# Nanobody substitutions at the surface of an acyl carrier protein

The target was an acyl carrier protein from an Omnitrophica bacterium.

Target sequence: MGTKEEVVSLICEVFDVKEDEVNMDVSLYDSLGVDSTEMVELRVAINKKLGINLSQGEISNRHTPNQIIEIVEKKKSS

Starting nanobody: QVQLQESGGGLVQPGGSLRLSCAASGSIGDDYTVGWYRQAPGKQREPVAISYVDGSTTYAEPVKGRFTISRDNAQNKVYLQMNSLKPEDTAVYYCWLALPSERRSSWGQGTQVTVSS

In silico complex, binder last:
């Protein structure tokens, strides 16, 4: 399972939405109404599932899923 | 679940214009994010124009100045005015709409636009 699939799956799980409700090019705020507290939940879930250590603020509700995937991929490479 | 239906596609010569419509079922209010996307054969679906809740818009670089997204909330419709069409604009065009407060979104079924002499 690639990073894209893992991140999309976590977005669906954490925010209780279907995969076809995740728009890859629109921020989580503008598409799903995700607030900053909910982004903490997503960051924690990503760190736990993928074994990485995203710091507070590295991802935000103003990021699109594509941007989050890119950030995660860079974190996995460092 | 909002249902979306696109219309207005067709065959047009280069330099021509088309206006796509996206009709939304049910009450969507004024607080929605909506966009037009396109998918050419063998390519991934890509954003064309997005209109946000705050009234701001973004356009893909190849369409800036030629395409305009607009809303008619009285009729629950969203439009894409496409001017100065080029063969590279040939694609299936999809409407997408999100209701952020309800955490719901939908895609339309698509309408074919073909720009060819």
């Amino acid at each position: 399972m690639g990073t894209k699939e893992e991140v999309v799956s976590l977005i669906c799980e954490v925010f209780d939405v279907k995969e076809d409700e995740v728009n890859m090019d629109v921020s989580l705020y503008d598409s799903l109404g995700v607030d900053s507290t909910e982004m903490v939940e997503l960051r924690v879930a990503i760190n736990k599932k993928l074994g990485i250590n995203l710091s507070q603020g590295e991802i935000s509700n103003r990021h699109t899923p594509n941007q989050i995937i890119e950030i995660v991929e860079k974190k996995k490479s460092s | 679940q909002v249902q979306l239906q696109e219309s207005g596609g067709g065959l047009v010569q280069p330099g021509g214009s088309l206006r796509l419509s996206c009709a939304a079922s049910g009450s969507i209010g004024d607080d929605y994010t909506v966009g037009w996307y396109r998918q050419a054969p063998g390519k991934q679906r890509e954003p064309v124009a997005i209109s946000y809740v705050d009234g701001s818009t973004t356009y893909a670089e190849p369409v800036k100045g030629r395409f305009t997204i607009s809303r008619d909330n009285a009729q629950n419709k969203v439009y894409l005015q496409m001017n100065s069409l080029k063969p590279e604009d040939t694609a299936v065009y999809y409407c997408w709409l999100a209701l952020p407060s309800e955490r719901r979104s939908s895609w339309g079924q698509g309408t074919q636009v073909t720009v060819s002499s």

All structures and outcomes here were predicted by computation, and none was measured in an experiment.

1. The first mutant changed the nanobody's Tyr52 to Leu in CDR2 and Pro100 to Gly in CDR3, and its predicted affinity was much lower. Both original rings had rested against target Asp30, with Pro100 also reaching target Ser31. The mutant could not be placed reliably. Lost packing or a looser loop may have been responsible.

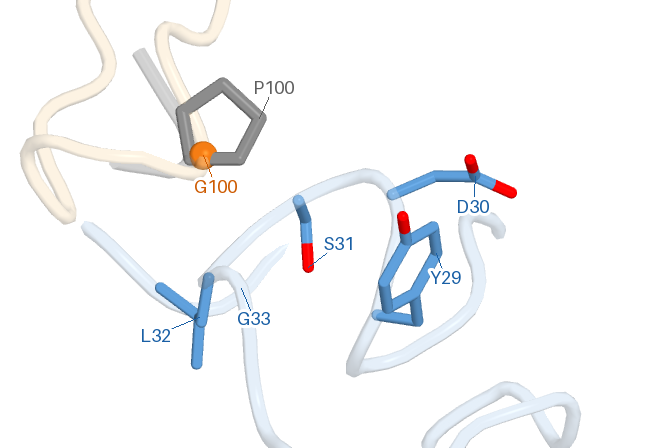
Pro100 to Gly, with the old side chain in gray, the new residue in orange and target Tyr29 through Gly33 in blue. Throughout, dashed lines are the polar contacts of just the one model drawn; only those that persist from model to model count as bonds in the text.

2. Changing binder Pro100 to Leu alone was predicted to weaken binding greatly. Proline's contacts with target Asp30 and Ser31 gave way to an uncertain binding position. Leucine is also nonpolar, so hydrophobicity alone apparently could not replace the compact, rigid ring.

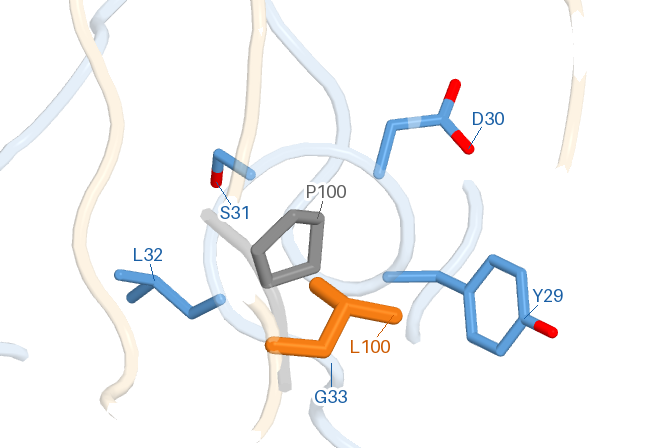
Pro100 to Leu beside target Tyr29 through Gly33.

3. Trp96 to Gln with Pro100 to Tyr, both in CDR3, was strongly disfavored by the calculation. Tryptophan had spread across target Asn23, Val26 and Ser31, a surface glutamine would probably cover poorly. No dependable complex emerged, and the two effects could not be separated.

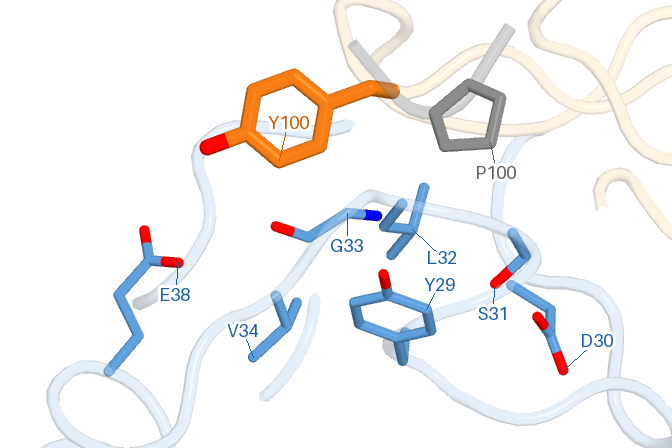
Pro100 to Tyr, overlaid on the earlier design's pose, near target Tyr29 through Val34 and Glu38.

4. Ser105 to Gly in CDR3 was predicted to be very damaging. Serine had hydrogen-bonded to the backbone of target Glu21, and the mutant had no well-defined placement. Glycine's flexibility may have unsettled this end of the loop.

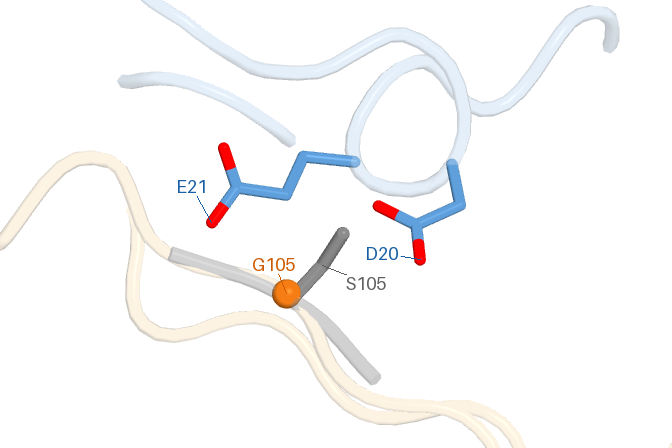
Ser105 to Gly next to target Asp20 and Glu21.

5. With Thr33 to Tyr in CDR1 and Ile50 to Asn in CDR2, predicted affinity was higher, making this the best design so far. Position 33 traded a hydrogen bond to the backbone of target Asp30 for ring packing against target Val26 and Asp30. Position 50 left Val26 and found no steady partner, while binder Val53 gained packing and a backbone hydrogen bond with Asp30. The new contacts may have outweighed the losses, but neither substitution was tested alone.

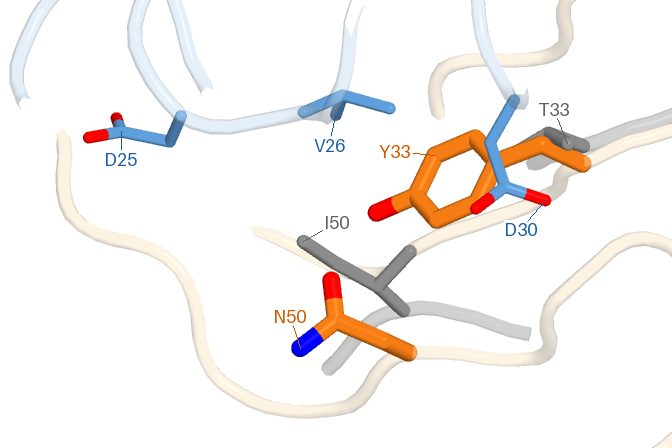
Thr33 to Tyr and Ile50 to Asn with target Asp25, Val26 and Asp30.

6. On that new background, Tyr33 to Phe plus Arg103 to Leu in CDR3 was predicted to weaken binding sharply. Arginine had formed a salt bridge with target Glu38 and hydrogen bonds to the target backbone at Phe15 and Leu32. Leucine's side chain can do neither, a plausible reason why no clear complex was found, although the lost tyrosine hydroxyl could also have mattered.

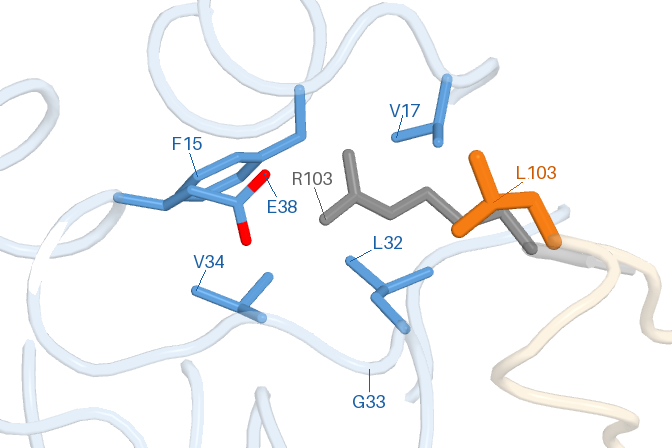
Arg103 to Leu among target Phe15, Val17, Leu32 and Glu38.

7. The calculation heavily disfavored Leu99 to Ile combined with Pro100 to Leu in CDR3. Leu99 had only grazed target Ser31, whereas Pro100 lay against target Asp30 and Leu32. The mutant's position was unresolved. Leucine at 100 had already been costly alone, making it the likelier cause.

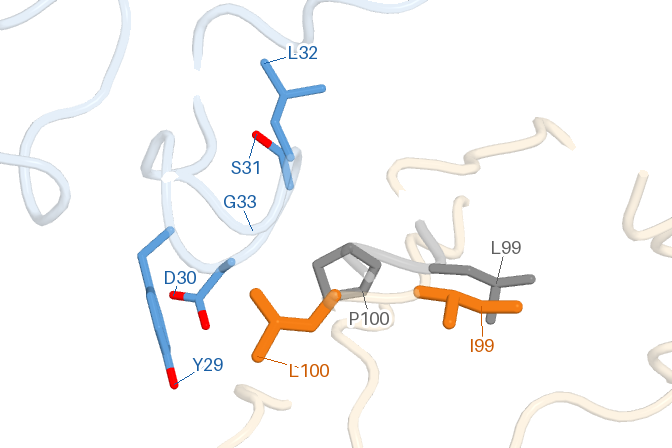
Pro100 to Leu and Leu99 to Ile alongside target Tyr29 through Gly33.

8. Val53 to His in CDR2 and Ala98 to Asn in CDR3 gave far lower predicted affinity. Valine had met target Asp30 through packing and a backbone hydrogen bond, and alanine had sat against target Ser31. Larger polar side chains may have crowded these sites, but there was no trustworthy structure to confirm it.

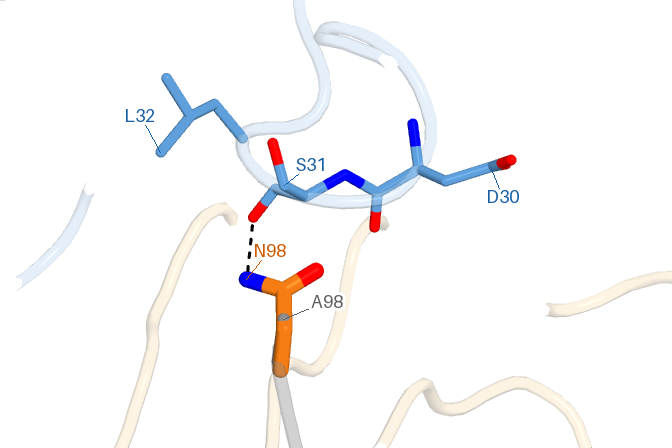
Ala98 to Asn near target Asp30, Ser31 and Leu32.

9. Pro100 to Arg in CDR3 was predicted to strengthen binding and was carried forward. Where proline had touched target Asp30 and Leu32, arginine lay along Tyr29, Asp30 and Gly33 and hydrogen-bonded to the Tyr29 backbone. A long, positively charged hydrogen-bond donor plausibly suited this acidic surface, even though binder Tyr33 and Val53 lost their contacts with Asp30.

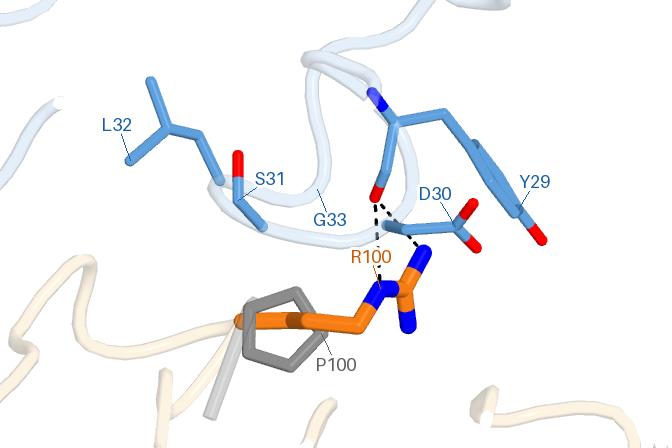
Pro100 to Arg with target Tyr29 through Gly33.

10. Returning binder Asn50 to Ile while changing Ala98 to Gly was predicted to be highly damaging. Asn50 had no lasting target contact, Ala98 had leaned on target Ser31, and the mutant lacked a reliable placement. These contacts did not explain so large a drop.

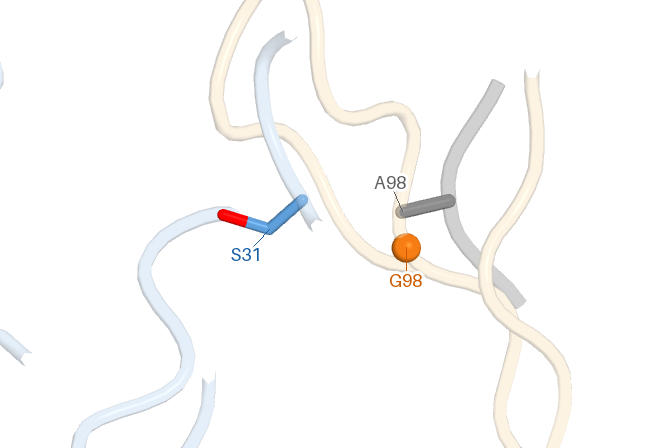
Ala98 to Gly, overlaid on the earlier design's pose, beside target Ser31.

11. Predicted affinity was much lower after Arg100 to Lys and Arg103 to Ser in CDR3. The arginines had bonded to the target backbone at Tyr29 and Leu32, respectively, and without them the binding geometry was uncertain. Serine could not preserve the salt bridge to target Glu38, while lysine kept the charge but lacked arginine's flat hydrogen-bonding group. Either loss may have contributed.

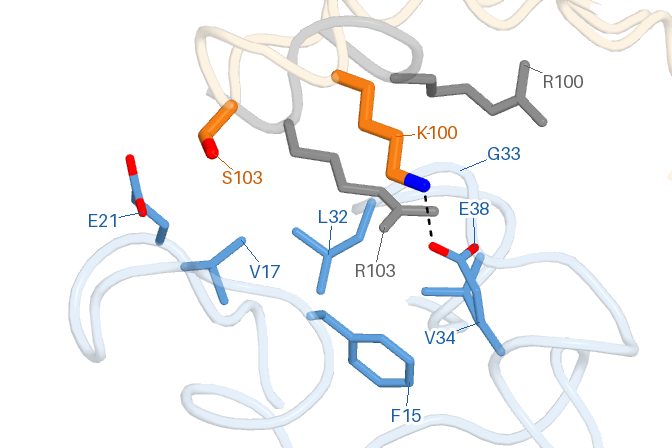
Arg103 to Ser and Arg100 to Lys near target Phe15, Val17, Leu32 and Glu38.

12. The CDR3 mutant carrying Trp96 to His and Arg100 to Val was strongly disfavored by the calculation. Histidine kept contact with target Asn23 and added a hydrogen bond there, but lost Ser31. Valine settled against target Ser31 and Leu32, giving up arginine's bond to the Tyr29 backbone. Both replacements may have been too short.

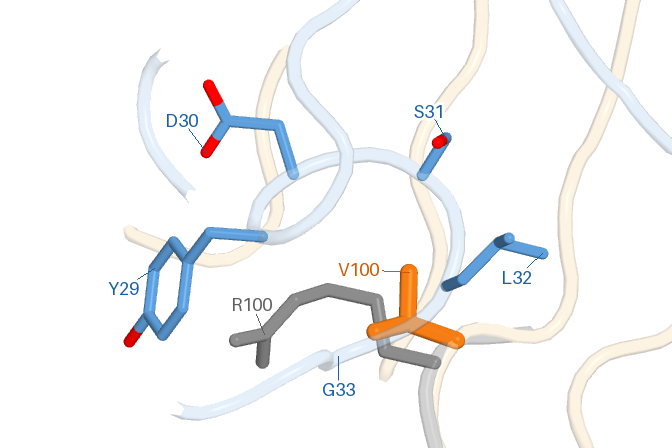
Arg100 to Val beside target Tyr29 through Gly33.

13. By itself, binder Trp96 to His was predicted to weaken binding greatly. Histidine again hydrogen-bonded to target Asn23 and missed Ser31. This substitution was therefore sufficient for a large loss, suggesting that tryptophan's broad ring was worth more than the added polar bond.

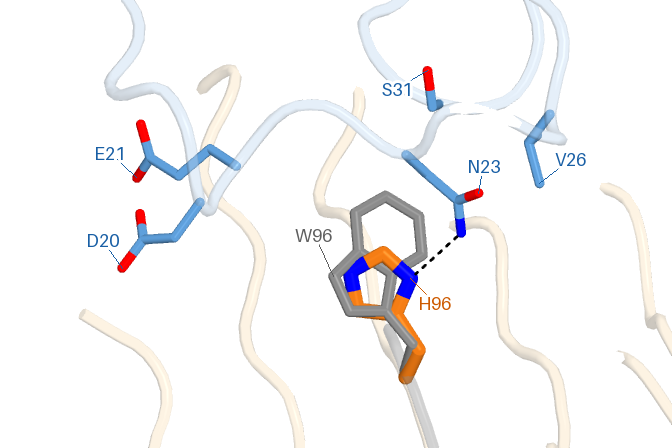
Trp96 to His with target Asn23, Val26 and Ser31.

14. Leu99 to Phe with Ser105 to Ala in CDR3 was predicted to be tolerated, with essentially no change, and was not kept. Phenylalanine merely brushed target Ser31, as leucine had. Alanine touched target Glu21 and hydrogen-bonded to it through its own backbone. The serine hydroxyl thus seemed dispensable, consistent with flexibility being glycine's earlier problem.

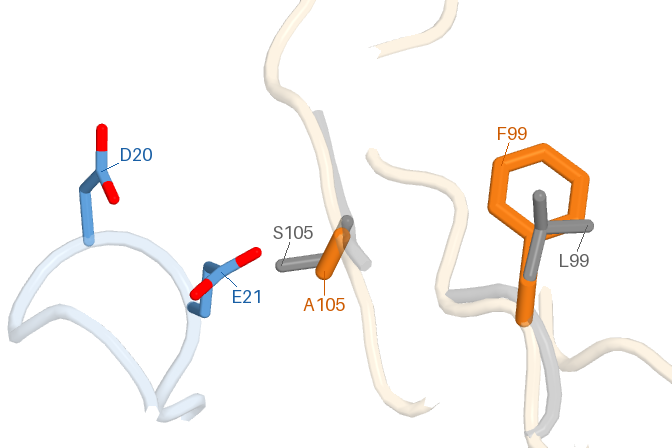
Ser105 to Ala and Leu99 to Phe with target Asp20 and Glu21.

15. Changing binder Tyr33 to Phe and Arg100 to His left predicted affinity far lower. Phenylalanine retained target Val26 and added Asp30, while histidine bonded to the target backbone at Tyr29 and Asp30. These reasonable contacts did not readily explain the result, though losing arginine's charge and its packing against Tyr29 may have mattered.

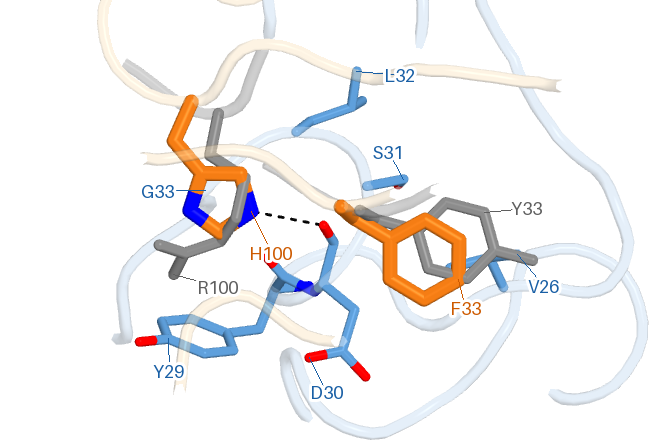
Arg100 to His and Tyr33 to Phe near target Val26, Tyr29, Asp30 and Gly33.

16. Reverting binder Tyr33 to Thr together with Ala98 to Gly was predicted to be advantageous, giving a new best design so far. Threonine exchanged contact with target Val26 for its original bond to the Asp30 backbone, and glycine only skimmed target Ser31. Binder Trp96 now reached Val26, and Arg100 gained a further hydrogen bond to target Tyr29. Removing bulk may have let these neighbors settle, though neither substitution was isolated. Gly98's different fate in mutant 10 suggested that positions 33 and 50 mattered too.

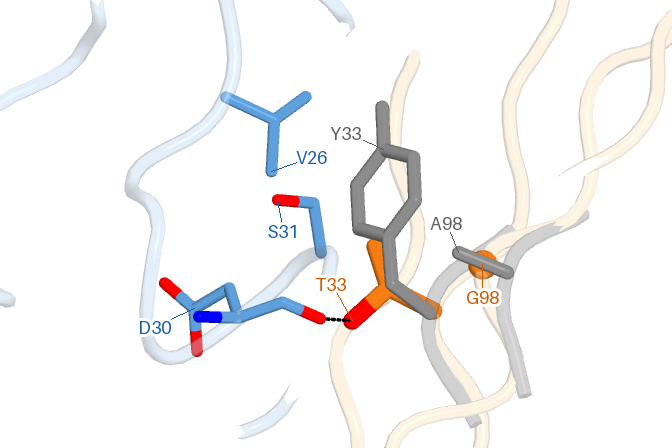
Tyr33 to Thr and Ala98 to Gly with target Val26, Asp30 and Ser31.

17. Gly98 to Lys in CDR3 was heavily disfavored by the calculation. Glycine had made only glancing contact with target Ser31, and the lysine mutant could not be positioned with confidence. Despite the target's acidity, there was probably too little room here for a long basic side chain.

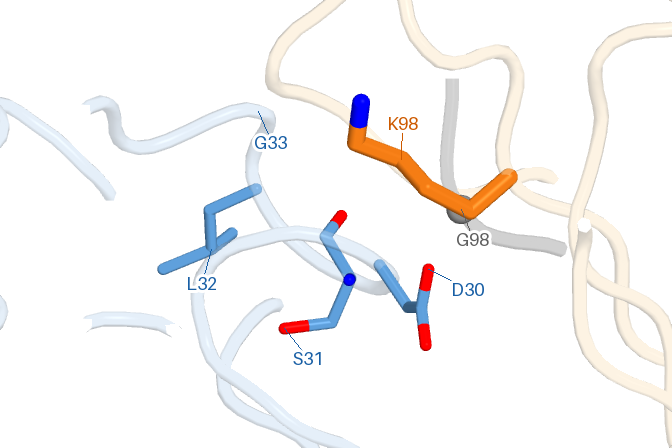
Gly98 to Lys beside target Asp30 through Gly33.

Mutant 16 was the best overall, with far higher predicted affinity than the starting nanobody and a confidently modelled interface. It carried Ile50 to Asn, Ala98 to Gly and Pro100 to Arg.

Final nanobody: QVQLQESGGGLVQPGGSLRLSCAASGSIGDDYTVGWYRQAPGKQREPVANSYVDGSTTYAEPVKGRFTISRDNAQNKVYLQMNSLKPEDTAVYYCWLGLRSERRSSWGQGTQVTVSS

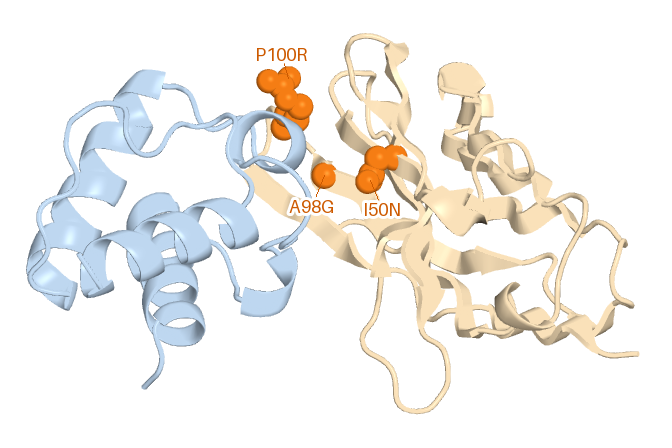
The final complex, with the target in pale blue, the binder in pale orange and side chains that differ from the start as orange spheres.

Against this target, the predictions favored a CDR3 that paired well-placed arginines with a broad aromatic ring. Binder Arg100 engaged target Tyr29, Asp30 and Gly33, binder Arg103 met target Glu38 and nearby backbone, and binder Trp96 covered target Asn23, Val26 and Ser31. Binder Arg104, never varied, added a salt bridge to target Glu21.

Around that core, the favored design held target Asp30 with a small hydrogen-bond donor, Thr33, and an aromatic ring, Tyr52. It kept Asn at 50 and a tiny residue at 98, while Ser or Ala appeared acceptable at 105. The predictions argued against His at 96, Lys at 98, Leu at 100 and Gly at 105. Every mutant replacing Arg100 or Arg103 was also disfavored, although each carried a second substitution.